Substitutions in a minibinder against a DUF1493 family protein

A leucine at the start of one helix stands out on the target, a DUF1493 family protein, because side chains from several parts of the 93-residue starting minibinder converge on it. All structures and changes in binding described here come from computation, not experiment.

Target sequence: MSRISLATATPTTSLALVKFLHQRLGLSLSAAQGYLRRGAEGFFYSAKLFHNDHVQREQELRDILAFFNSAQVPLLIVETDPDEEWNGVAPEPLQDCTMPQEHLFNLLQAHEEGYQ

Starting binder sequence: GIEEEIAKAEEIIELAKKIAAGEADVDTYDRLFELLDFFYNNQVGEDHPELKALLDSIPDELMSAEEERKFMEELVKIMEQILADLKAEKAAQ

That leucine is the target's Leu15. Nearby, the binder's second helix runs past the target's Leu29, Ser30, Gln33 and Arg37, while a binder loop crosses the target's Lys19. Every substitution is in the binder, and each mutant is compared with the parent sequence, the best design up to that point.

Asp37Val+Leu55Gln+Glu61Tyr underperforms badly in silico, yielding no reliable model of the complex. The binder's Asp37 hydrogen-bonds to the target's Ser30 side chain and to the backbone of Leu29 and Ser30, where a helix begins. Valine cannot make these bonds. The binder's Leu55 and Glu61 only graze the target, so Asp37 is the likeliest loss, though it is not isolated here.

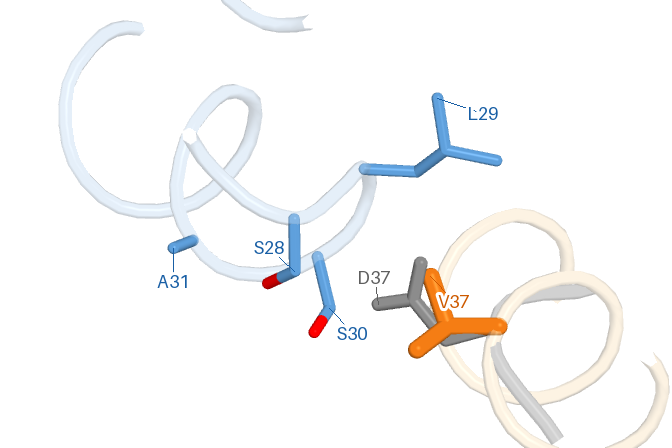
Asp37Val laid onto the parent's pose near target Ser28, Leu29 and Ser30, with the old side chain gray, the new one orange and target residues blue. Dashes in these pictures mark polar contacts in a single prediction; the description keeps to bonds found in a majority of the models.

Asp30Tyr+Glu61Trp is computed to be strongly unfavorable, and its placement is uncertain. In the parent, Asp30 forms a salt bridge with the target's Arg37 and a hydrogen bond with its Gln33. Tyrosine removes that charge and adds bulk, but the tryptophan in the loop could also be responsible.

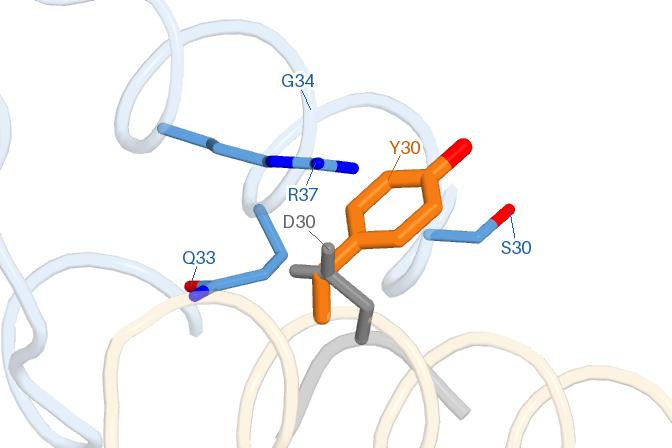
Asp30Tyr beside target Gln33 and Arg37.

Phe33Met outperforms the parent in silico and is carried forward. On the second helix, phenylalanine touches the target's Leu15, Val18, Leu29 and Gln33. Methionine gives up Leu15 and Val18, keeps the others and adds Ser30. A flexible chain may settle against this surface more easily than a rigid ring.

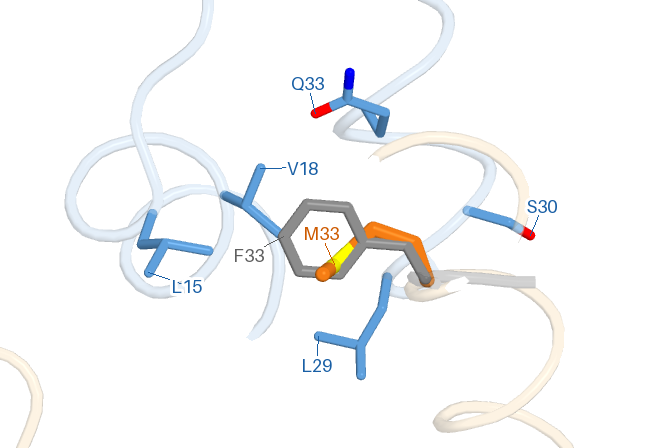
Phe33Met among target Leu15, Val18, Leu29, Ser30 and Gln33.

With Met33Val, the design underperforms by a wide margin in silico and has no dependable pose. Methionine lies against the target's Leu29, Ser30 and Gln33. Valine branches right beside the backbone, which suits helices poorly and may crowd this close approach.

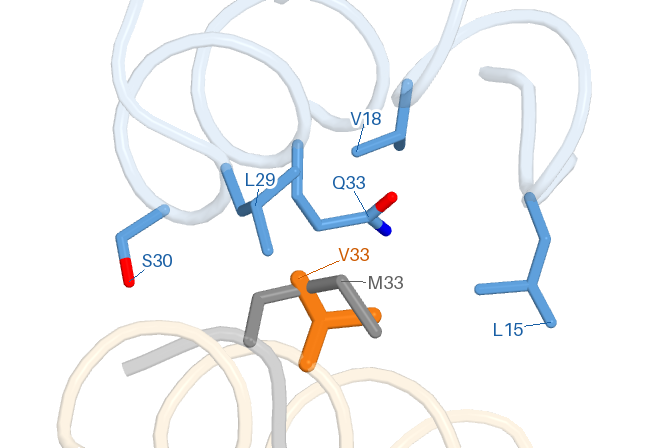
Met33Val near target Leu29, Ser30 and Gln33.

Asp37Glu is computed to be highly unfavorable. Glutamate still hydrogen-bonds to the target's Ser30 and adds a bond to Ser28, but it loses the backbone bond to Leu29, and the binder's Met33 parts from Ser30. The first turn of a helix exposes backbone NH groups that welcome a carboxylate, and one extra methylene apparently spoils the geometry.

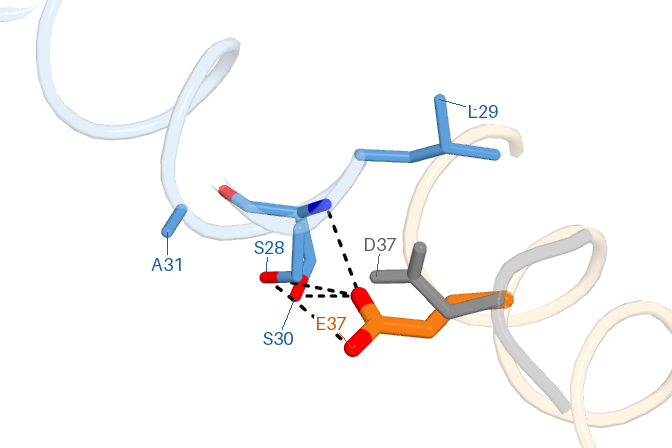
Asp37Glu beside target Ser28, Leu29 and Ser30.

Asp30Ser+Met33Phe greatly underperforms in silico, with no trustworthy pose. Serine cannot keep the salt bridge to the target's Arg37, and phenylalanine reverses the earlier gain beside the target's Leu29. Their shares of the loss cannot be separated.

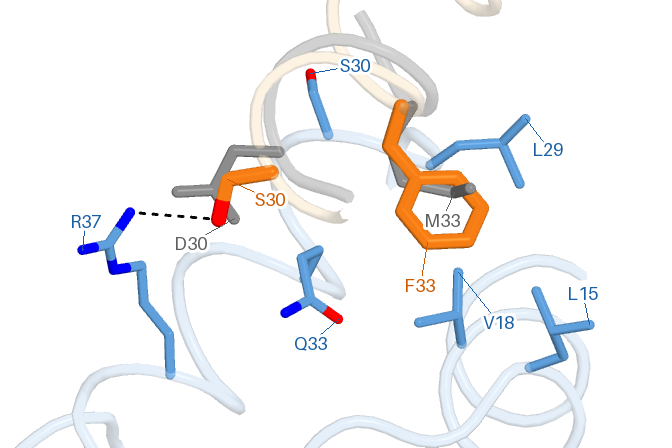
Asp30Ser+Met33Phe near target Leu29, Gln33 and Arg37.

For Asp27Tyr+Asp37Thr+Glu68Thr, the computed result is very unfavorable and the binder cannot be reliably placed. The binder's Asp27 had a salt bridge to the target's Arg37, whereas Glu68 only brushed Leu15. Threonine at position 37 offers a hydroxyl but no charge to the target's helix start, a plausible contributor.

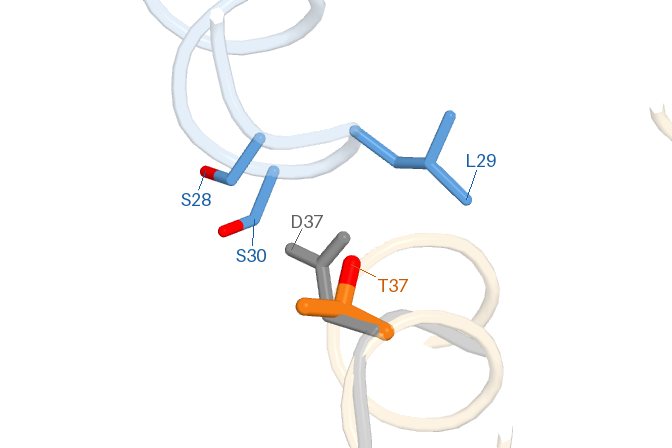
Asp37Thr laid onto the parent's pose near target Ser28, Leu29 and Ser30.

Asp30Pro+Glu34Lys also underperforms severely in silico and leaves the pose unresolved. Proline removes the salt bridge to the target's Arg37 and tends to break helices. Lysine reverses the charge of a residue that just skims the target's Ser30. Either could matter.

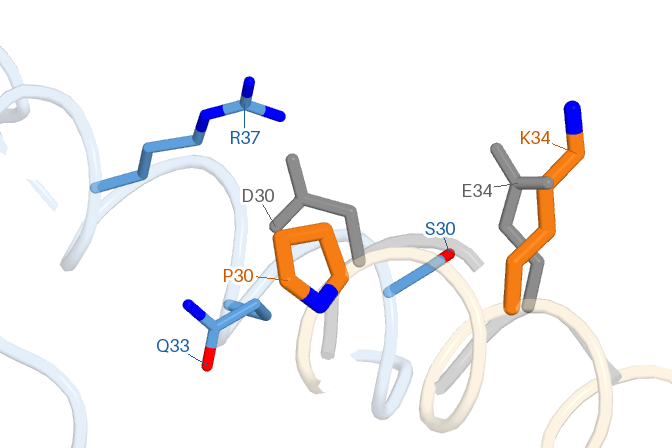
Asp30Pro+Glu34Lys near target Ser30, Gln33 and Arg37.

Asp30Met+Asp56Ala+Phe71Tyr is computed to be unfavorable. Methionine rests against the target's Gln33, Gly34 and Arg37 without aspartate's polar bonds. Alanine, on the binder's fourth helix, keeps a backbone hydrogen bond to the target's Lys19 but loses the bond to Gln23. Tyrosine touches Leu15 as phenylalanine did. The lost polar interactions may together explain the decline.

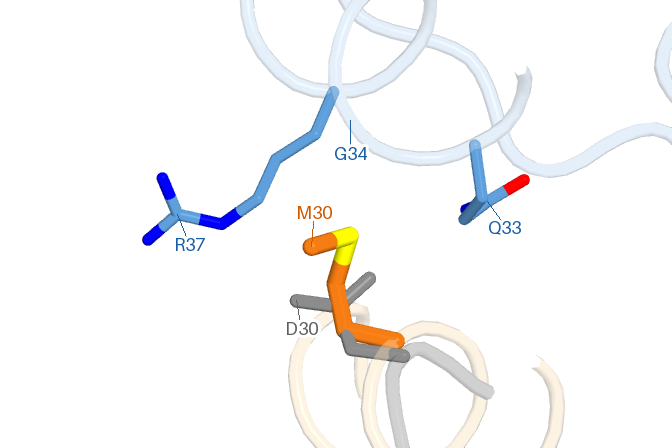
Asp30Met against target Gln33, Gly34 and Arg37.

Val26Ala+Phe71Trp outperforms in silico and becomes the parent sequence. Alanine still meets the target's Arg37, tryptophan on the fifth helix still meets Leu15, and the binder's Leu62 gains contact with the target's Val73. A larger ring might cover the leucine better, but the contacts do not reveal which substitution helps.

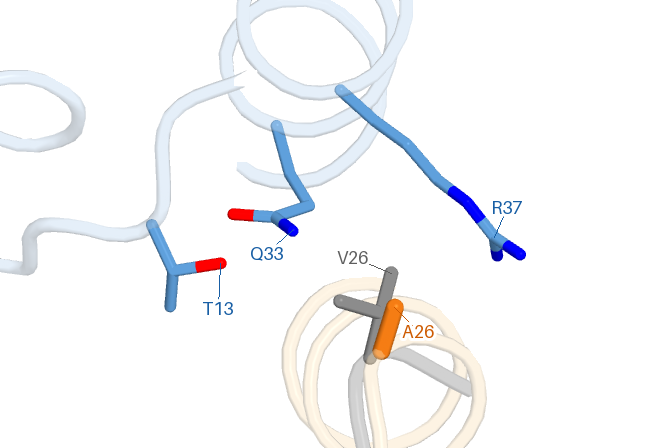
Val26Ala near target Thr13, Gln33 and Arg37.

Asp37Met is computed to be deeply unfavorable, with no credible pose. Methionine has no carboxylate for the target's Leu29 and Ser30 backbone, suggesting that hydrophobic contact cannot replace those hydrogen bonds.

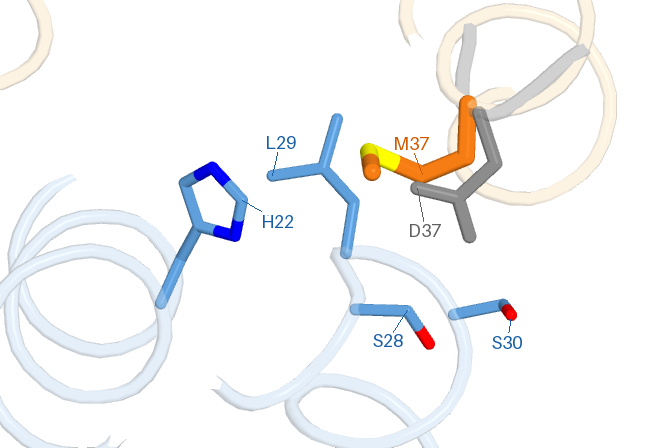
Asp37Met laid onto the parent's pose near target His22, Ser28, Leu29 and Ser30.

In silico, Asp37Glu+Glu68Gln underperforms heavily. Glutamate again bonds to the target's Ser28 and Ser30 while missing the Leu29 backbone, and the binder's Met33 again loses Ser30. Position 68 stays marginal to the target's Leu15, so Asp37Glu, already costly alone, probably accounts for the result.

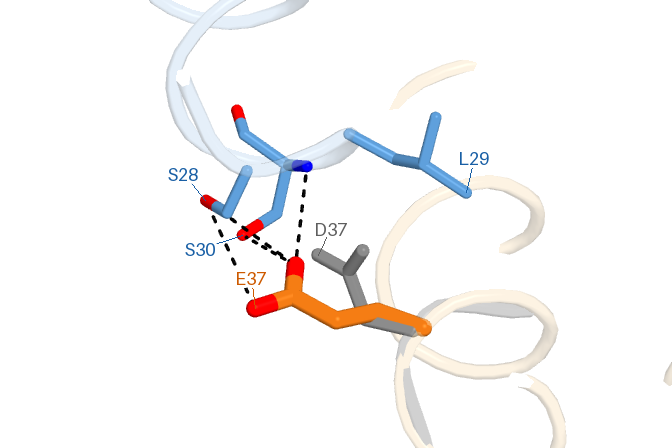
Asp37Glu near target Ser28, Leu29 and Ser30.

Asp27Trp+Asp56Ser is computed to be about neutral and is not kept. Tryptophan gives up the salt bridge to the target's Arg37 and finds no steady partner, while serine preserves the hydrogen bonds to Lys19 and Gln23. That bridge seems dispensable, at least while the binder's Asp30 remains.

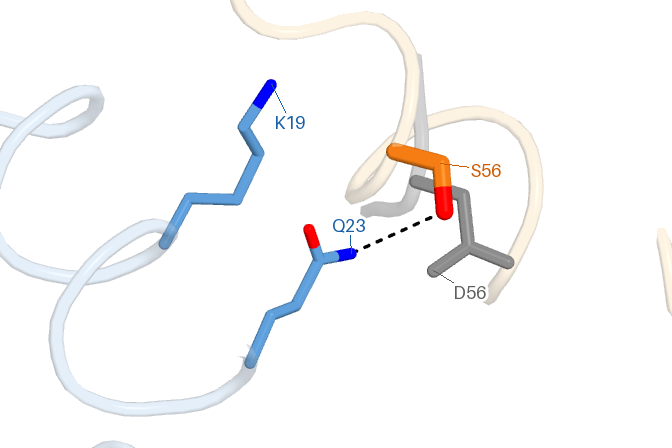
Asp56Ser beside target Lys19 and Gln23.

Asp37Tyr underperforms drastically in silico, and no convincing complex emerges. A bulky, uncharged ring presumably cannot occupy aspartate's place against the target's Ser28, Leu29 and Ser30.

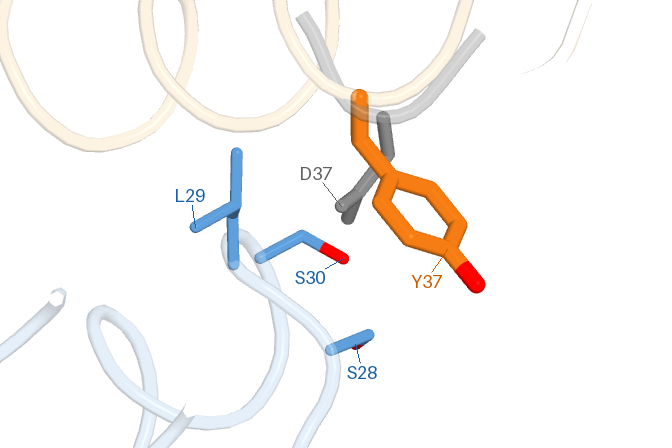
Asp37Tyr near target Ser28, Leu29 and Ser30.

Asp30Ser performs about level with the parent in silico and is not adopted. Serine replaces the salt bridge to the target's Arg37 with a hydrogen bond and drops the bond to Gln33. A small polar residue appears sufficient here. The earlier Asp30Ser+Met33Phe loss may therefore reflect the phenylalanine or the pairing, although that parent was different.

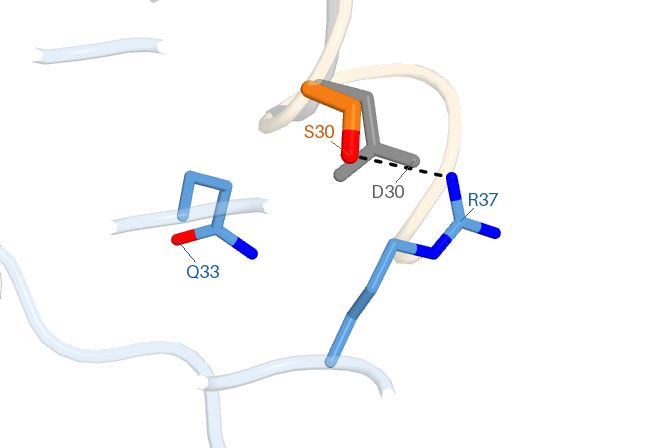
Asp30Ser beside target Gln33 and Arg37.

Ala26Gly+Leu62Pro+Met63Glu is computed to be favorable and supplies the new parent sequence. In the binder's loop, Met63 simply touched the target's Leu15. Glutamate keeps that contact and hydrogen-bonds to Ser14 and the backbone of Leu15 and Ala16, placing a carboxylate at another helix start. Proline touches the target's Ala71 instead of Val73 and may stiffen the loop, while glycine makes only faint contact. The binder's Leu36 and Tyr40 also gain the target's Leu29, and Leu55 gains Lys19. The glutamate offers an appealing explanation, but it is never tested alone.

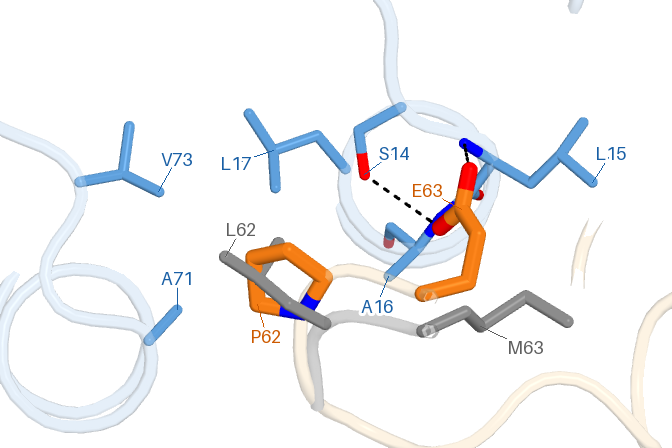
Leu62Pro+Met63Glu near target Ser14, Leu15, Ala16, Ala71 and Val73.

Met33Ala+Tyr40Leu makes little computed difference, so the parent stays. Alanine retains methionine's contacts with the target's Leu29, Ser30 and Gln33, and leucine retains tyrosine's with Leu29. The binder's Leu55 gains Leu29, while Met72 loses Leu15. Since alanine is tolerated in this pairing, valine's problem was probably its branching rather than its shortness.

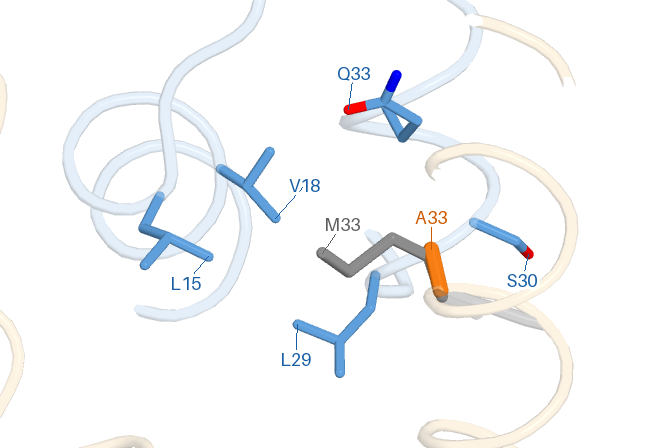
Met33Ala near target Leu29, Ser30 and Gln33.

Pro59Glu roughly matches the parent in silico and is not retained. Where proline only skirted the target's Ala16 and Lys19, glutamate touches the former and forms a salt bridge with the latter. Other contacts shift both ways, including loss of the bond between the binder's Asp56 and the target's Gln23, so gains and losses may cancel.

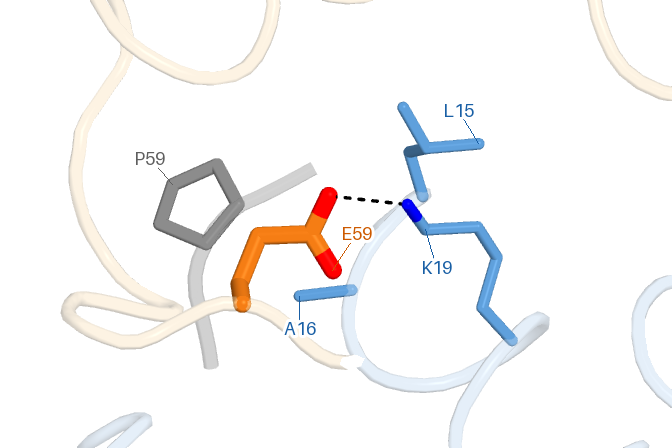
Pro59Glu near target Leu15, Ala16 and Lys19.

The best design carries Val26Gly+Phe33Met+Leu62Pro+Met63Glu+Phe71Trp relative to the start. It far outperforms the starting binder in silico, and its interface is predicted with confidence.

Final binder sequence: GIEEEIAKAEEIIELAKKIAAGEADGDTYDRLMELLDFFYNNQVGEDHPELKALLDSIPDEPESAEEERKWMEELVKIMEQILADLKAEKAAQ

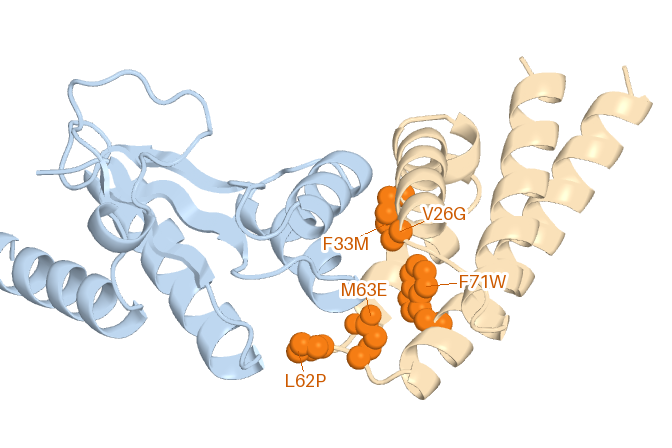
The final complex, with the target pale blue, the binder pale orange and side chains that differ from the start as orange spheres.

The predictions favor, above all, aspartate at binder position 37, facing the helix start at the target's Leu29 and Ser30. Every mutant replacing it fares far worse, even with glutamate. The best design also presents Glu63 to the helix start at the target's Leu15, surrounds that leucine with the hydrophobic Ile58, Trp71 and Met72, and pairs Asp60 with the target's Lys19, although these contributions are not isolated. At binder position 33 the models favor methionine, with alanine tolerated alongside Leu40. Position 30 appears to want a small polar partner for the target's Arg37, either aspartate or serine. The predictions argue against valine at position 33 and, less firmly, against bulky residues or proline at position 30, and they show no net benefit from an extra salt bridge to the target's Lys19.